Reading a MarR-family surface: worked mutations in an antibody Fv

The target is a MarR family transcriptional regulator from Natrialbaceae, possibly one domain of the full protein.

Target sequence: MGTALVTMSSQKQRSEPRIEPIPDELDSAQAKLVYLCLEATGGATADDLGDLLAMKQLSILSLLNTLSSEDLIERRGEEYVVAN

The site poses a problem of mixed chemistry. Its helices offer acids (Glu39, Asp48, Asp51) beside small or greasy residues (Ala40, Thr41, Leu52). Gly42, Gly43 and Ala44 form a tight loop, and a nearby strand and turn set Arg76 among Glu78 and Glu79. A binder must answer the charges without crowding the small residues.

The binder is an antibody Fv, numbered sequentially along each chain.

Starting design, heavy chain then light chain: VH: EVQLQESGPSLVKPSQTLSLTCSVTGDSVSSGSWSWIRKFPGNKLEYMGYISYDGSTDYHPSLKSRISITRDTSKNQYYLQLNSVTTEDTATYYCASGNLRVWGAGTTVTVSS VL: DIVLTQSPATLSVTPGDSVSLSCRASQSLILALHWYQQKSHESPRLLIKYISLLHSGIPSRFSGSGSGTDFTLSINSVETEDFGMYFCQQGQGQPYTFGGGTKLEIK

Predicted starting complex, target first:
Amino acid sequence: MGTALVTMSSQKQRSEPRIEPIPDELDSAQAKLVYLCLEATGGATADDLGDLLAMKQLSILSLLNTLSSEDLIERRGEEYVVAN
Amino acid sequence: EVQLQESGPSLVKPSQTLSLTCSVTGDSVSSGSWSWIRKFPGNKLEYMGYISYDGSTDYHPSLKSRISITRDTSKNQYYLQLNSVTTEDTATYYCASGNLRVWGAGTTVTVSS
Amino acid sequence: DIVLTQSPATLSVTPGDSVSLSCRASQSLILALHWYQQKSHESPRLLIKYISLLHSGIPSRFSGSGSGTDFTLSINSVETEDFGMYFCQQGQGQPYTFGGGTKLEIK
């Protein structure tokens, strides 16, 4: 199981990030990794996720579609962010 | 290729409203997020706020009482309105994509009597 | 607000020198620390994203590193086109903020 860094929301003014438990809905290691990366970046494009995780674009887009269908993330323009 | 171009007055009197337009080409204003940034004399950059793809906005707390960012999807433009300007609002104003990767050329606005 | 403090304010070098520019954040940043270049009469240009990822089209003599509160932009063998202002920017907390900049100038 991967380790997640706590993301900051746009209105959060807390001190240090904390690792949050990975949502139970995530079954694959790659889905967990993409989710954790989105938490760590505070939001990222599919291209940046591919570069950060050394993953092919088709895999990234498939995983983003899965995460979005589970309402775990949402799209904001070209970027994806963790849903609240 | 996305391109952004600012337009508006170069001189505004104190207490008036500064109104700027950003014209977007190469992408639809309704499908992206769009920002306004300004650079003061002395090279200090300030992120002013953005308008998201769904029309929601988020503003720098120090500007919340005077700033408005809006858009017109039929013209593919978005706008900055800054009320009650003072000489401290003199700056070069930039429009930029929400991820700050594409920037306009900038427009210098002087606030002076 | 997350304050970004850049040092030095001015760095005078000869082309061919290698340099490092510092950005210190008032609180820990996980990954959303980016570097921009701005030359006279131009708009800012993204160089490095997410601490260390080189943006498309940027020469490989630019690199970024760091973690926590301390971040560095490095230029290996400065070229004449590299003179100008450099800003760090954080996208982790709202409002997004920029550092005060480092001016890279010819000695």

At the start, light-chain Lys49 and heavy-chain Arg101 form salt bridges with target Asp48. Light-chain Ile30, Leu31, Tyr50 and Leu53 cover the helices, while heavy-chain Tyr53 lies over Arg75 and Arg76. Every structure and every verdict below is computed; nobody has measured this binding. Each mutant is compared with the reference, the best design so far.

1. Assume light-chain Q92R were introduced. Is binding to the target predicted to drop? No, it is predicted to rise, and Arg92 joins the reference. The old Gln92, in CDR-L3, only grazes target Met8. In a shifted pose, Arg92 lies at the edge of Glu39. The contact is slight, but a positive side chain near an acid plausibly helps.

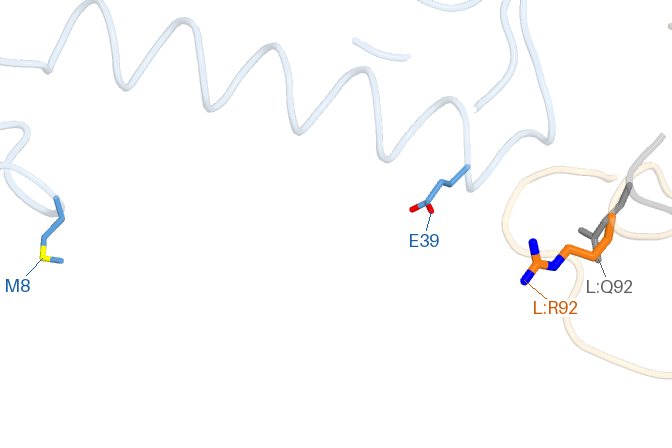
Light-chain Q92R, with the old glutamine in gray, the new arginine in orange and target residues Met8 and Glu39 in blue. Here and below, any dashes link polar atoms that lie close in one sampled model; the description keeps to bonds found in a majority of the models.

2. Is this binder a worse binder after light-chain L53N than the reference is? Yes, it is predicted to bind worse, so Leu53 stays. In CDR-L2, Leu53 packs against target Asp51 and Leu52. The model finds no dependable placement for the mutant, so Asn53 has no contacts to read. Swapping a greasy side chain for a polar one beside Leu52 probably costs apolar packing.

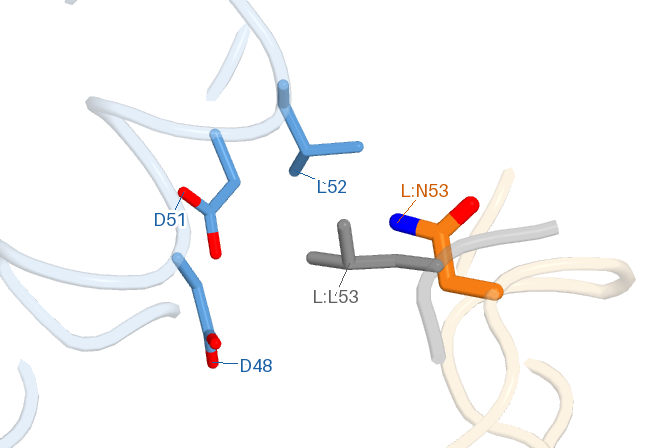
Light-chain L53N near target residues Asp48, Asp51 and Leu52.

3. Is the variant with heavy-chain S33Y and light-chain L29K worse at binding the target than the reference? Yes, it is predicted to be far worse, and neither mutation is kept. Ser33, in CDR-H1, only brushes target Arg76, and Leu29, in CDR-L1, only brushes Ala40. The mutant gives no reliable pose, so the contacts cannot say which change does the harm. A charged lysine near apolar Ala40 is one suspect.

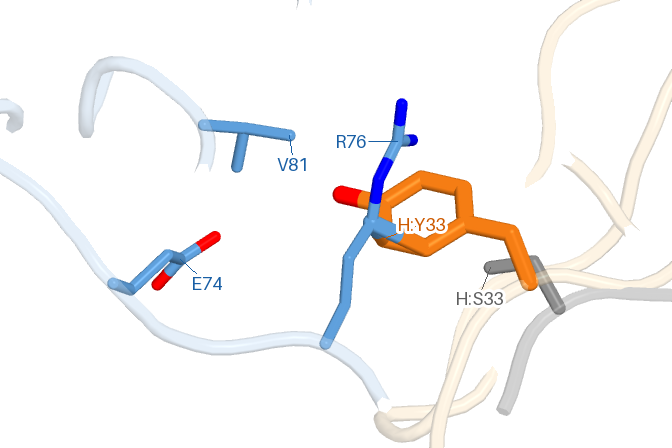
Heavy-chain S33Y, from the double mutant, near target residues Glu74, Arg76 and Val81.

4. Say we engineered heavy-chain S33Y into the binder by itself. Gain, loss, or no real change in binding? A gain is predicted, and Tyr33 enters the reference. Where serine hardly reached target Arg76, tyrosine packs against it; the larger aromatic surface likely suits the long arginine side chain. Since Tyr33 is favorable alone, the failure of the previous pair points towards Lys29.

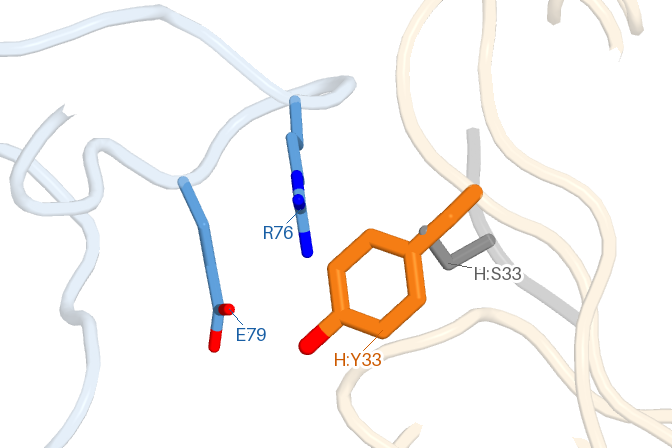
Heavy-chain S33Y alone, near target residues Arg76 and Glu79.

5. If the binder carried heavy-chain Y53W and light-chain L53Y, would its binding to the target get stronger? No, it is predicted to weaken badly, and both are dropped. Heavy-chain Tyr53, in CDR-H2, hydrogen-bonds to target Glu74 and packs on Arg76; Trp53 packs on Arg75 and Arg76 without that bond. Light-chain Tyr53 keeps Asp51 and Leu52 but loses Asp48. Nearby, light-chain Lys49 stops packing on Asp48 and light-chain Tyr50 leaves Ala44, though Tyr50 gains a hydrogen bond to Asp48 and heavy-chain Tyr33 now packs on Glu79. The pair does not reveal which mutation costs more.

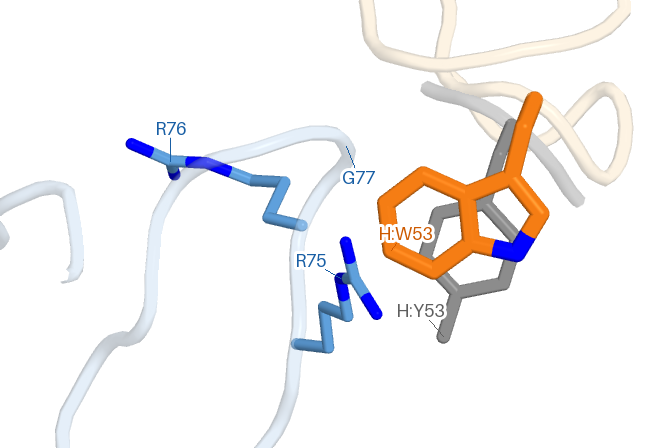
Heavy-chain Y53W, with the old binder laid onto the new pose, near target residues Arg75, Arg76 and Gly77.

6. Assume heavy-chain S31K and light-chain R92K were introduced. Is binding to the target predicted to drop? No, it is predicted to stay about level, and the reference is unchanged. Lys31, in CDR-H1, grazes target Gly77 just as Ser31 did. Arg92 hydrogen-bonds to the backbone of Glu39, whereas Lys92 holds no lasting contact. Keeping a positive charge at light-chain 92 may soften that loss, but two mutations could also offset each other.

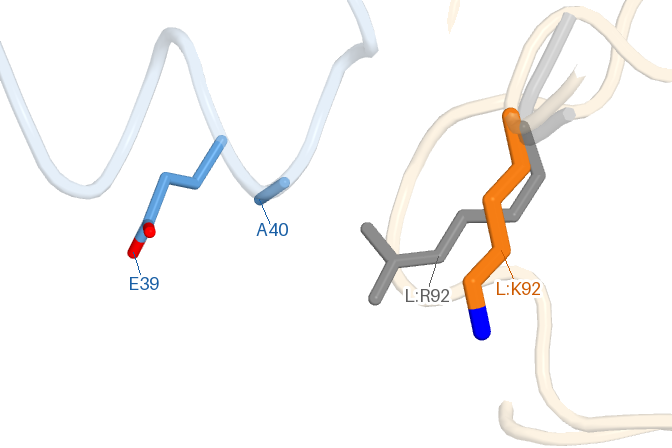
Light-chain R92K near target residues Glu39 and Ala40.

7. Is this binder a worse binder after light-chain Y50T than the reference is? Yes, it is predicted to bind far worse, so Tyr50 stays. This CDR-L2 tyrosine packs on target Thr41, Ala44, Asp48 and Leu52 and hydrogen-bonds to the backbone of Gly43. The mutant yields no pose worth trusting. Threonine is much smaller and has no ring, so it probably cannot cover the same surface.

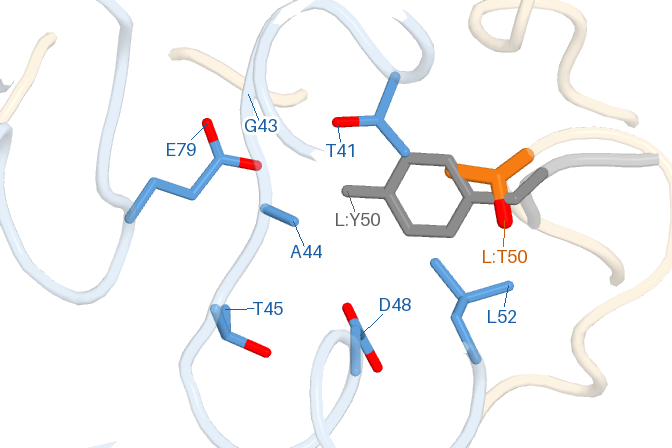
Light-chain Y50T, with the variant laid onto the earlier design's pose, near target residues Thr41, Gly43, Ala44, Thr45, Asp48, Leu52 and Glu79.

8. Is the light-chain A32T variant worse at binding the target than the reference? Yes, it is predicted to be far worse, and Ala32 remains. In CDR-L1, this alanine packs against target Thr41. No firm placement emerges for Thr32, so the contacts leave the cause open. Threonine is bulkier and more polar than alanine, and a close-fitting spot may tolerate neither change.

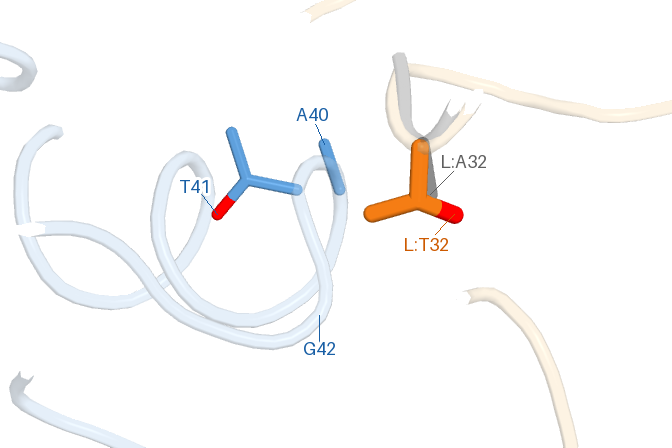
Light-chain A32T, with the variant laid onto the earlier design's pose, near target residues Ala40, Thr41 and Gly42.

9. Say we engineered light-chain L53F into the binder. Gain, loss, or no real change in binding? A loss is predicted, and Leu53 stays. Leucine packs on target Asp48, Asp51 and Leu52; phenylalanine keeps the last two but gives up Asp48. The pose shifts, and light-chain Tyr50 picks up a hydrogen bond to Asp48, which evidently does not compensate. Phe53 is as greasy as leucine but larger, so size may be the trouble.

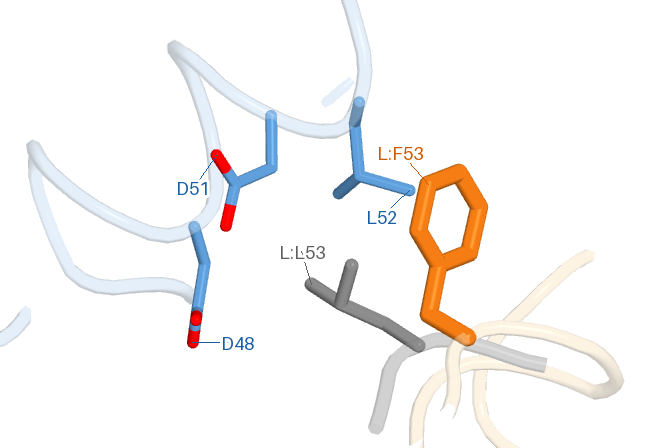
Light-chain L53F near target residues Asp48, Asp51 and Leu52.

10. If the binder carried heavy-chain S31A and light-chain L31Y, would its binding to the target get stronger? No, it is predicted to become far weaker, and both residues revert. Heavy-chain Ser31 merely skims target Gly77. Light-chain Leu31 does more: it packs on Ala40 and Thr41, and its backbone hydrogen-bonds with that of Ala40. The mutant has no credible pose. The bulky Tyr31 seems the likelier culprit, given how little Ser31 touches, but the pair leaves this unproven.

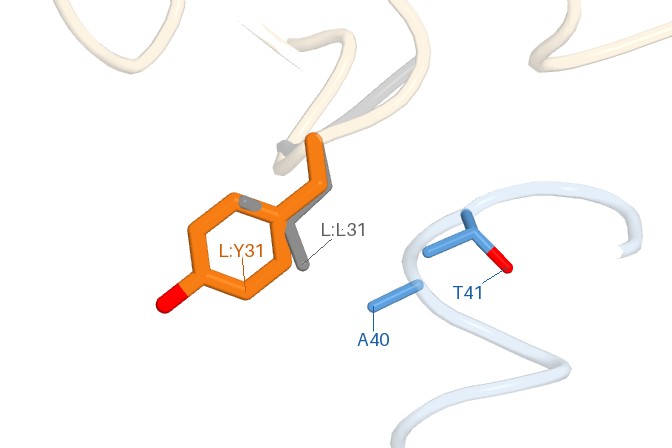
Light-chain L31Y, from the double mutant, near target residues Ala40 and Thr41.

11. Assume heavy-chain G32N and light-chain I30G were introduced. Is binding to the target predicted to drop? No, it is predicted to rise, and both mutations join the reference. In CDR-H1, Gly32 grazes target Arg76 and Gly77, while Asn32 grazes Gly77 and Glu78. In CDR-L1, Ile30 packs on Ala40, but Gly30 scarcely meets it. These contacts do not explain the gain, and the two mutations cannot be credited separately.

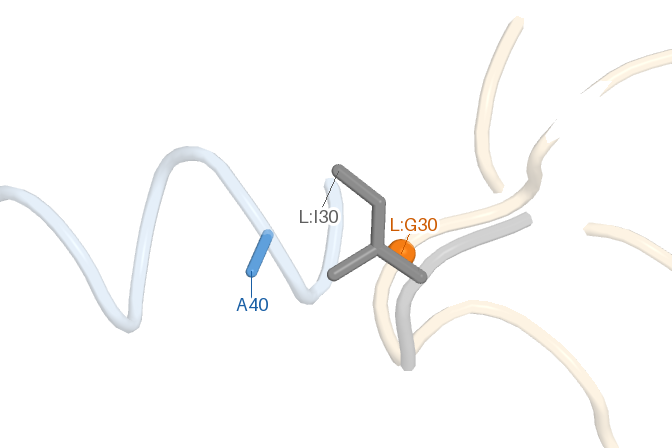
Light-chain I30G, from the double mutant, near target residue Ala40.

12. Is this binder a worse binder after light-chain L29I than the reference is? No, it is predicted to bind about the same, and the mutation is not carried forward here. Leucine and isoleucine both touch target Ala40 only lightly. Light-chain Arg92 gains a hydrogen bond to the backbone of Ala40, without visible benefit. The two side chains match in size and greasiness, which fits the level result.

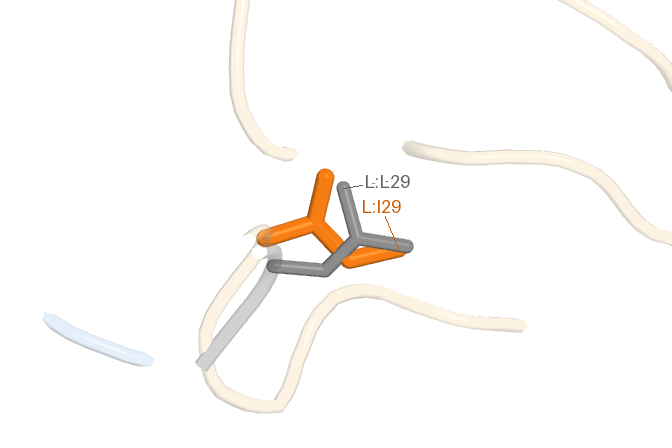
Light-chain L29I, with the old binder laid onto the new pose and no target residue close enough to be drawn.

13. Is the light-chain G91F variant worse at binding the target than the reference? Yes, it is predicted to be far worse, and Gly91 stays. This CDR-L3 glycine lightly meets target Thr41 and Gly42, whereas Phe91 packs firmly on both. More contact, then, does not mean better binding. A large ring where there was no side chain at all probably crowds the interface.

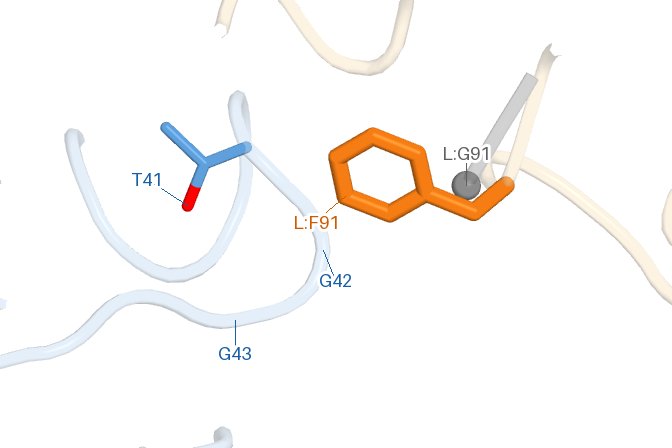
Light-chain G91F near target residues Thr41, Gly42 and Gly43.

14. Say we engineered heavy-chain Y50H into the binder. Gain, loss, or no real change in binding? No real change is predicted, and Tyr50 is retained. Neither the tyrosine nor the histidine at this CDR-H2 position makes a lasting contact with the target, so a neutral result is unsurprising.

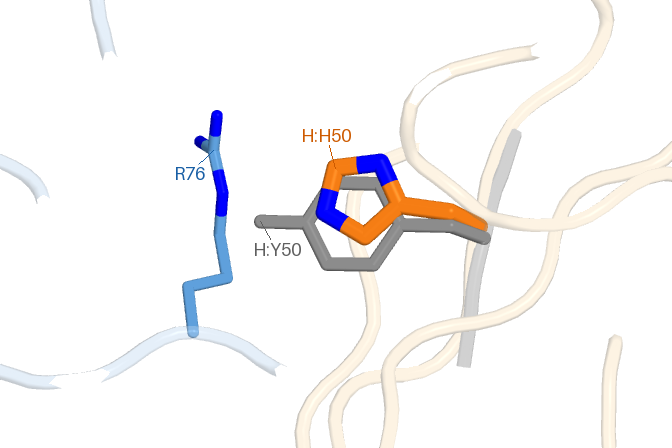
Heavy-chain Y50H, with target residue Arg76 drawn.

15. If the binder carried heavy-chain Y53S and light-chain L29I, would its binding to the target get stronger? Yes, it is predicted to get stronger, and both mutations enter the reference. Heavy-chain Tyr53 packs on target Arg76 and Gly77, while Ser53 makes no steady contact. Light-chain Tyr96 gains a hydrogen bond to Arg76. L29I alone was neutral against this same reference, so the gain points to Y53S, perhaps because a smaller side chain leaves Arg76 more accessible.

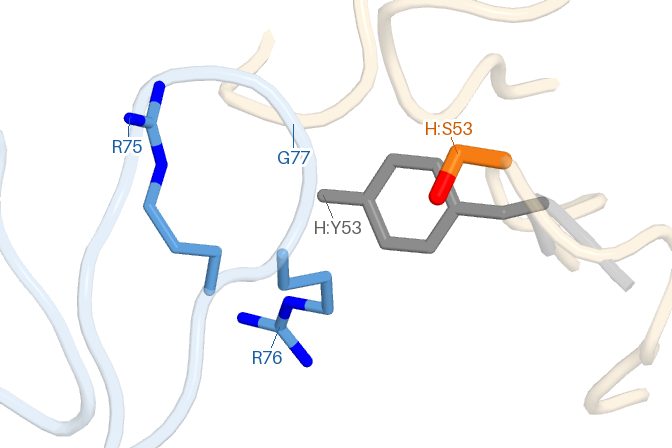
Heavy-chain Y53S, from the double mutant, near target residues Arg75, Arg76 and Gly77.

16. Assume heavy-chain N32S and light-chain K49N were introduced. Is binding to the target predicted to drop? Yes, it is predicted to drop, and both are rejected. Heavy-chain Asn32 packs on target Gly77, but Ser32 only skims it. Light-chain Lys49, a framework residue, packs on Asp48 and forms a salt bridge with it; neutral Asn49 keeps just a faint touch. Heavy-chain Asn99 also loses its hydrogen bond to Glu78. The lost charge pairing is a natural suspect, though the pair does not isolate it.

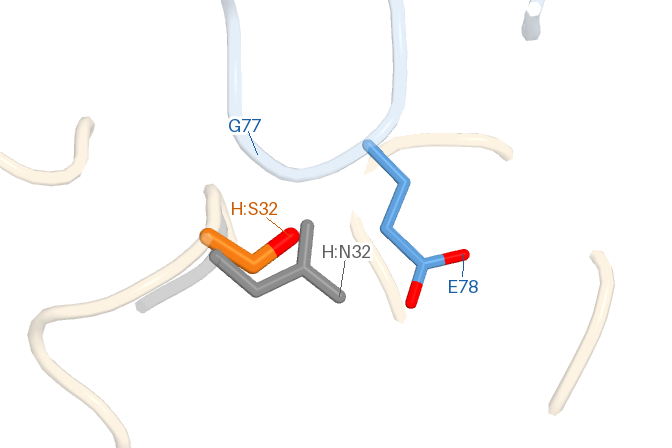
Heavy-chain N32S, from the double mutant, near target residues Gly77 and Glu78.

17. Is this binder a worse binder after light-chain Y50S than the reference is? Yes, it is predicted to bind far worse, and Tyr50 stays. The tyrosine's broad packing and its hydrogen bond to the Gly43 backbone vanish, leaving Ser50 a faint touch on target Thr41. The pose shifts; light-chain Tyr96 loses Arg76, while heavy-chain Asn99 gains packing on Glu79. As with threonine, the side chain is probably too small.

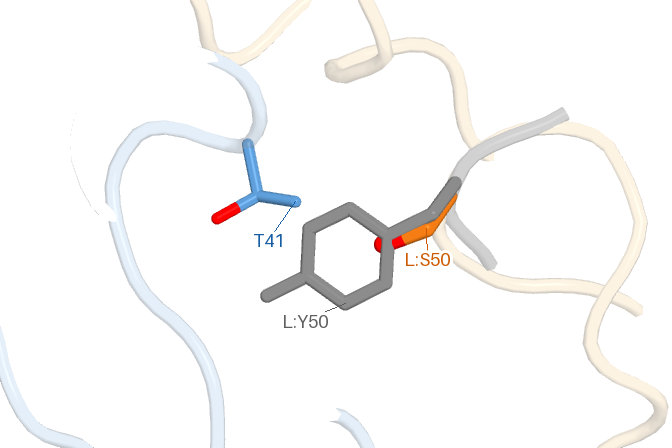
Light-chain Y50S, with the old binder laid onto the new pose, near target residue Thr41.

18. Is the variant with light-chain K49R and Y50H worse at binding the target than the reference? No, it is predicted to be equivalent, so the reference stands. Arg49 keeps the salt bridge with target Asp48 but not the packing. His50 still packs on Thr41, Asp48 and Leu52; it gives up Ala44 and the Gly43 backbone but hydrogen-bonds to Asp48. Retaining a positive charge at 49 and a ring at 50 plausibly explains the tie.

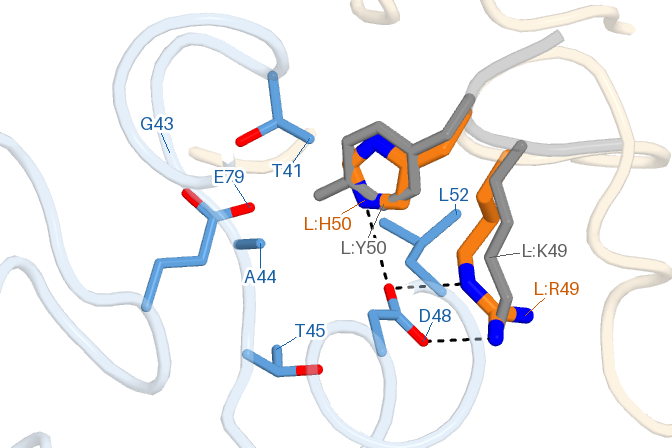
Light-chain K49R and Y50H near target residues Thr41, Gly43, Ala44, Thr45, Asp48, Leu52 and Glu79.

The best design overall is therefore the reference from paragraph 15. It carries heavy-chain G32N, S33Y and Y53S and light-chain L29I, I30G and Q92R, and it is predicted to bind far better than the start.

Final design, heavy chain then light chain: VH: EVQLQESGPSLVKPSQTLSLTCSVTGDSVSSNYWSWIRKFPGNKLEYMGYISSDGSTDYHPSLKSRISITRDTSKNQYYLQLNSVTTEDTATYYCASGNLRVWGAGTTVTVSS VL: DIVLTQSPATLSVTPGDSVSLSCRASQSIGLALHWYQQKSHESPRLLIKYISLLHSGIPSRFSGSGSGTDFTLSINSVETEDFGMYFCQQGRGQPYTFGGGTKLEIK

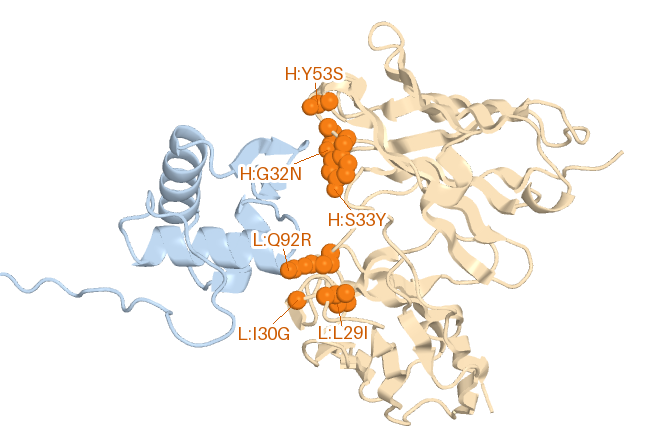
The whole final complex, with the target in pale blue, the binder in pale orange and the side chains that differ from the start as orange spheres.

What does this target want from a binder? On the helices, the predictions favor a ring at light-chain 50: tyrosine serves well, histidine holds level when paired with K49R, and threonine and serine fail badly. Light-chain 53 favors leucine, since asparagine and phenylalanine both lose. Light-chain 32 and 91 favor staying small, as alanine and glycine. Leu31 packs well on Ala40 and Thr41, and its one replacement, tyrosine, appears only in a losing pair.

Charge matters around the acids. A positive residue at light-chain 49 pairs with Asp48, and losing it coincides with a drop, though in a double mutant. Arginine at light-chain 92 helps near Glu39. Heavy-chain Arg101 also pairs with Asp48, but it is never varied.

Near Arg76, the predictions favor tyrosine at heavy-chain 33, which in the final model contacts both Arg76 and Glu79, and a small serine at heavy-chain 53. Asparagine at heavy-chain 32 and glycine at light-chain 30 arrive together, so their separate worth is unsettled. What to avoid is extra bulk against Thr41 and Gly42, shrinking light-chain Tyr50, and judging a mutation by how much surface it touches.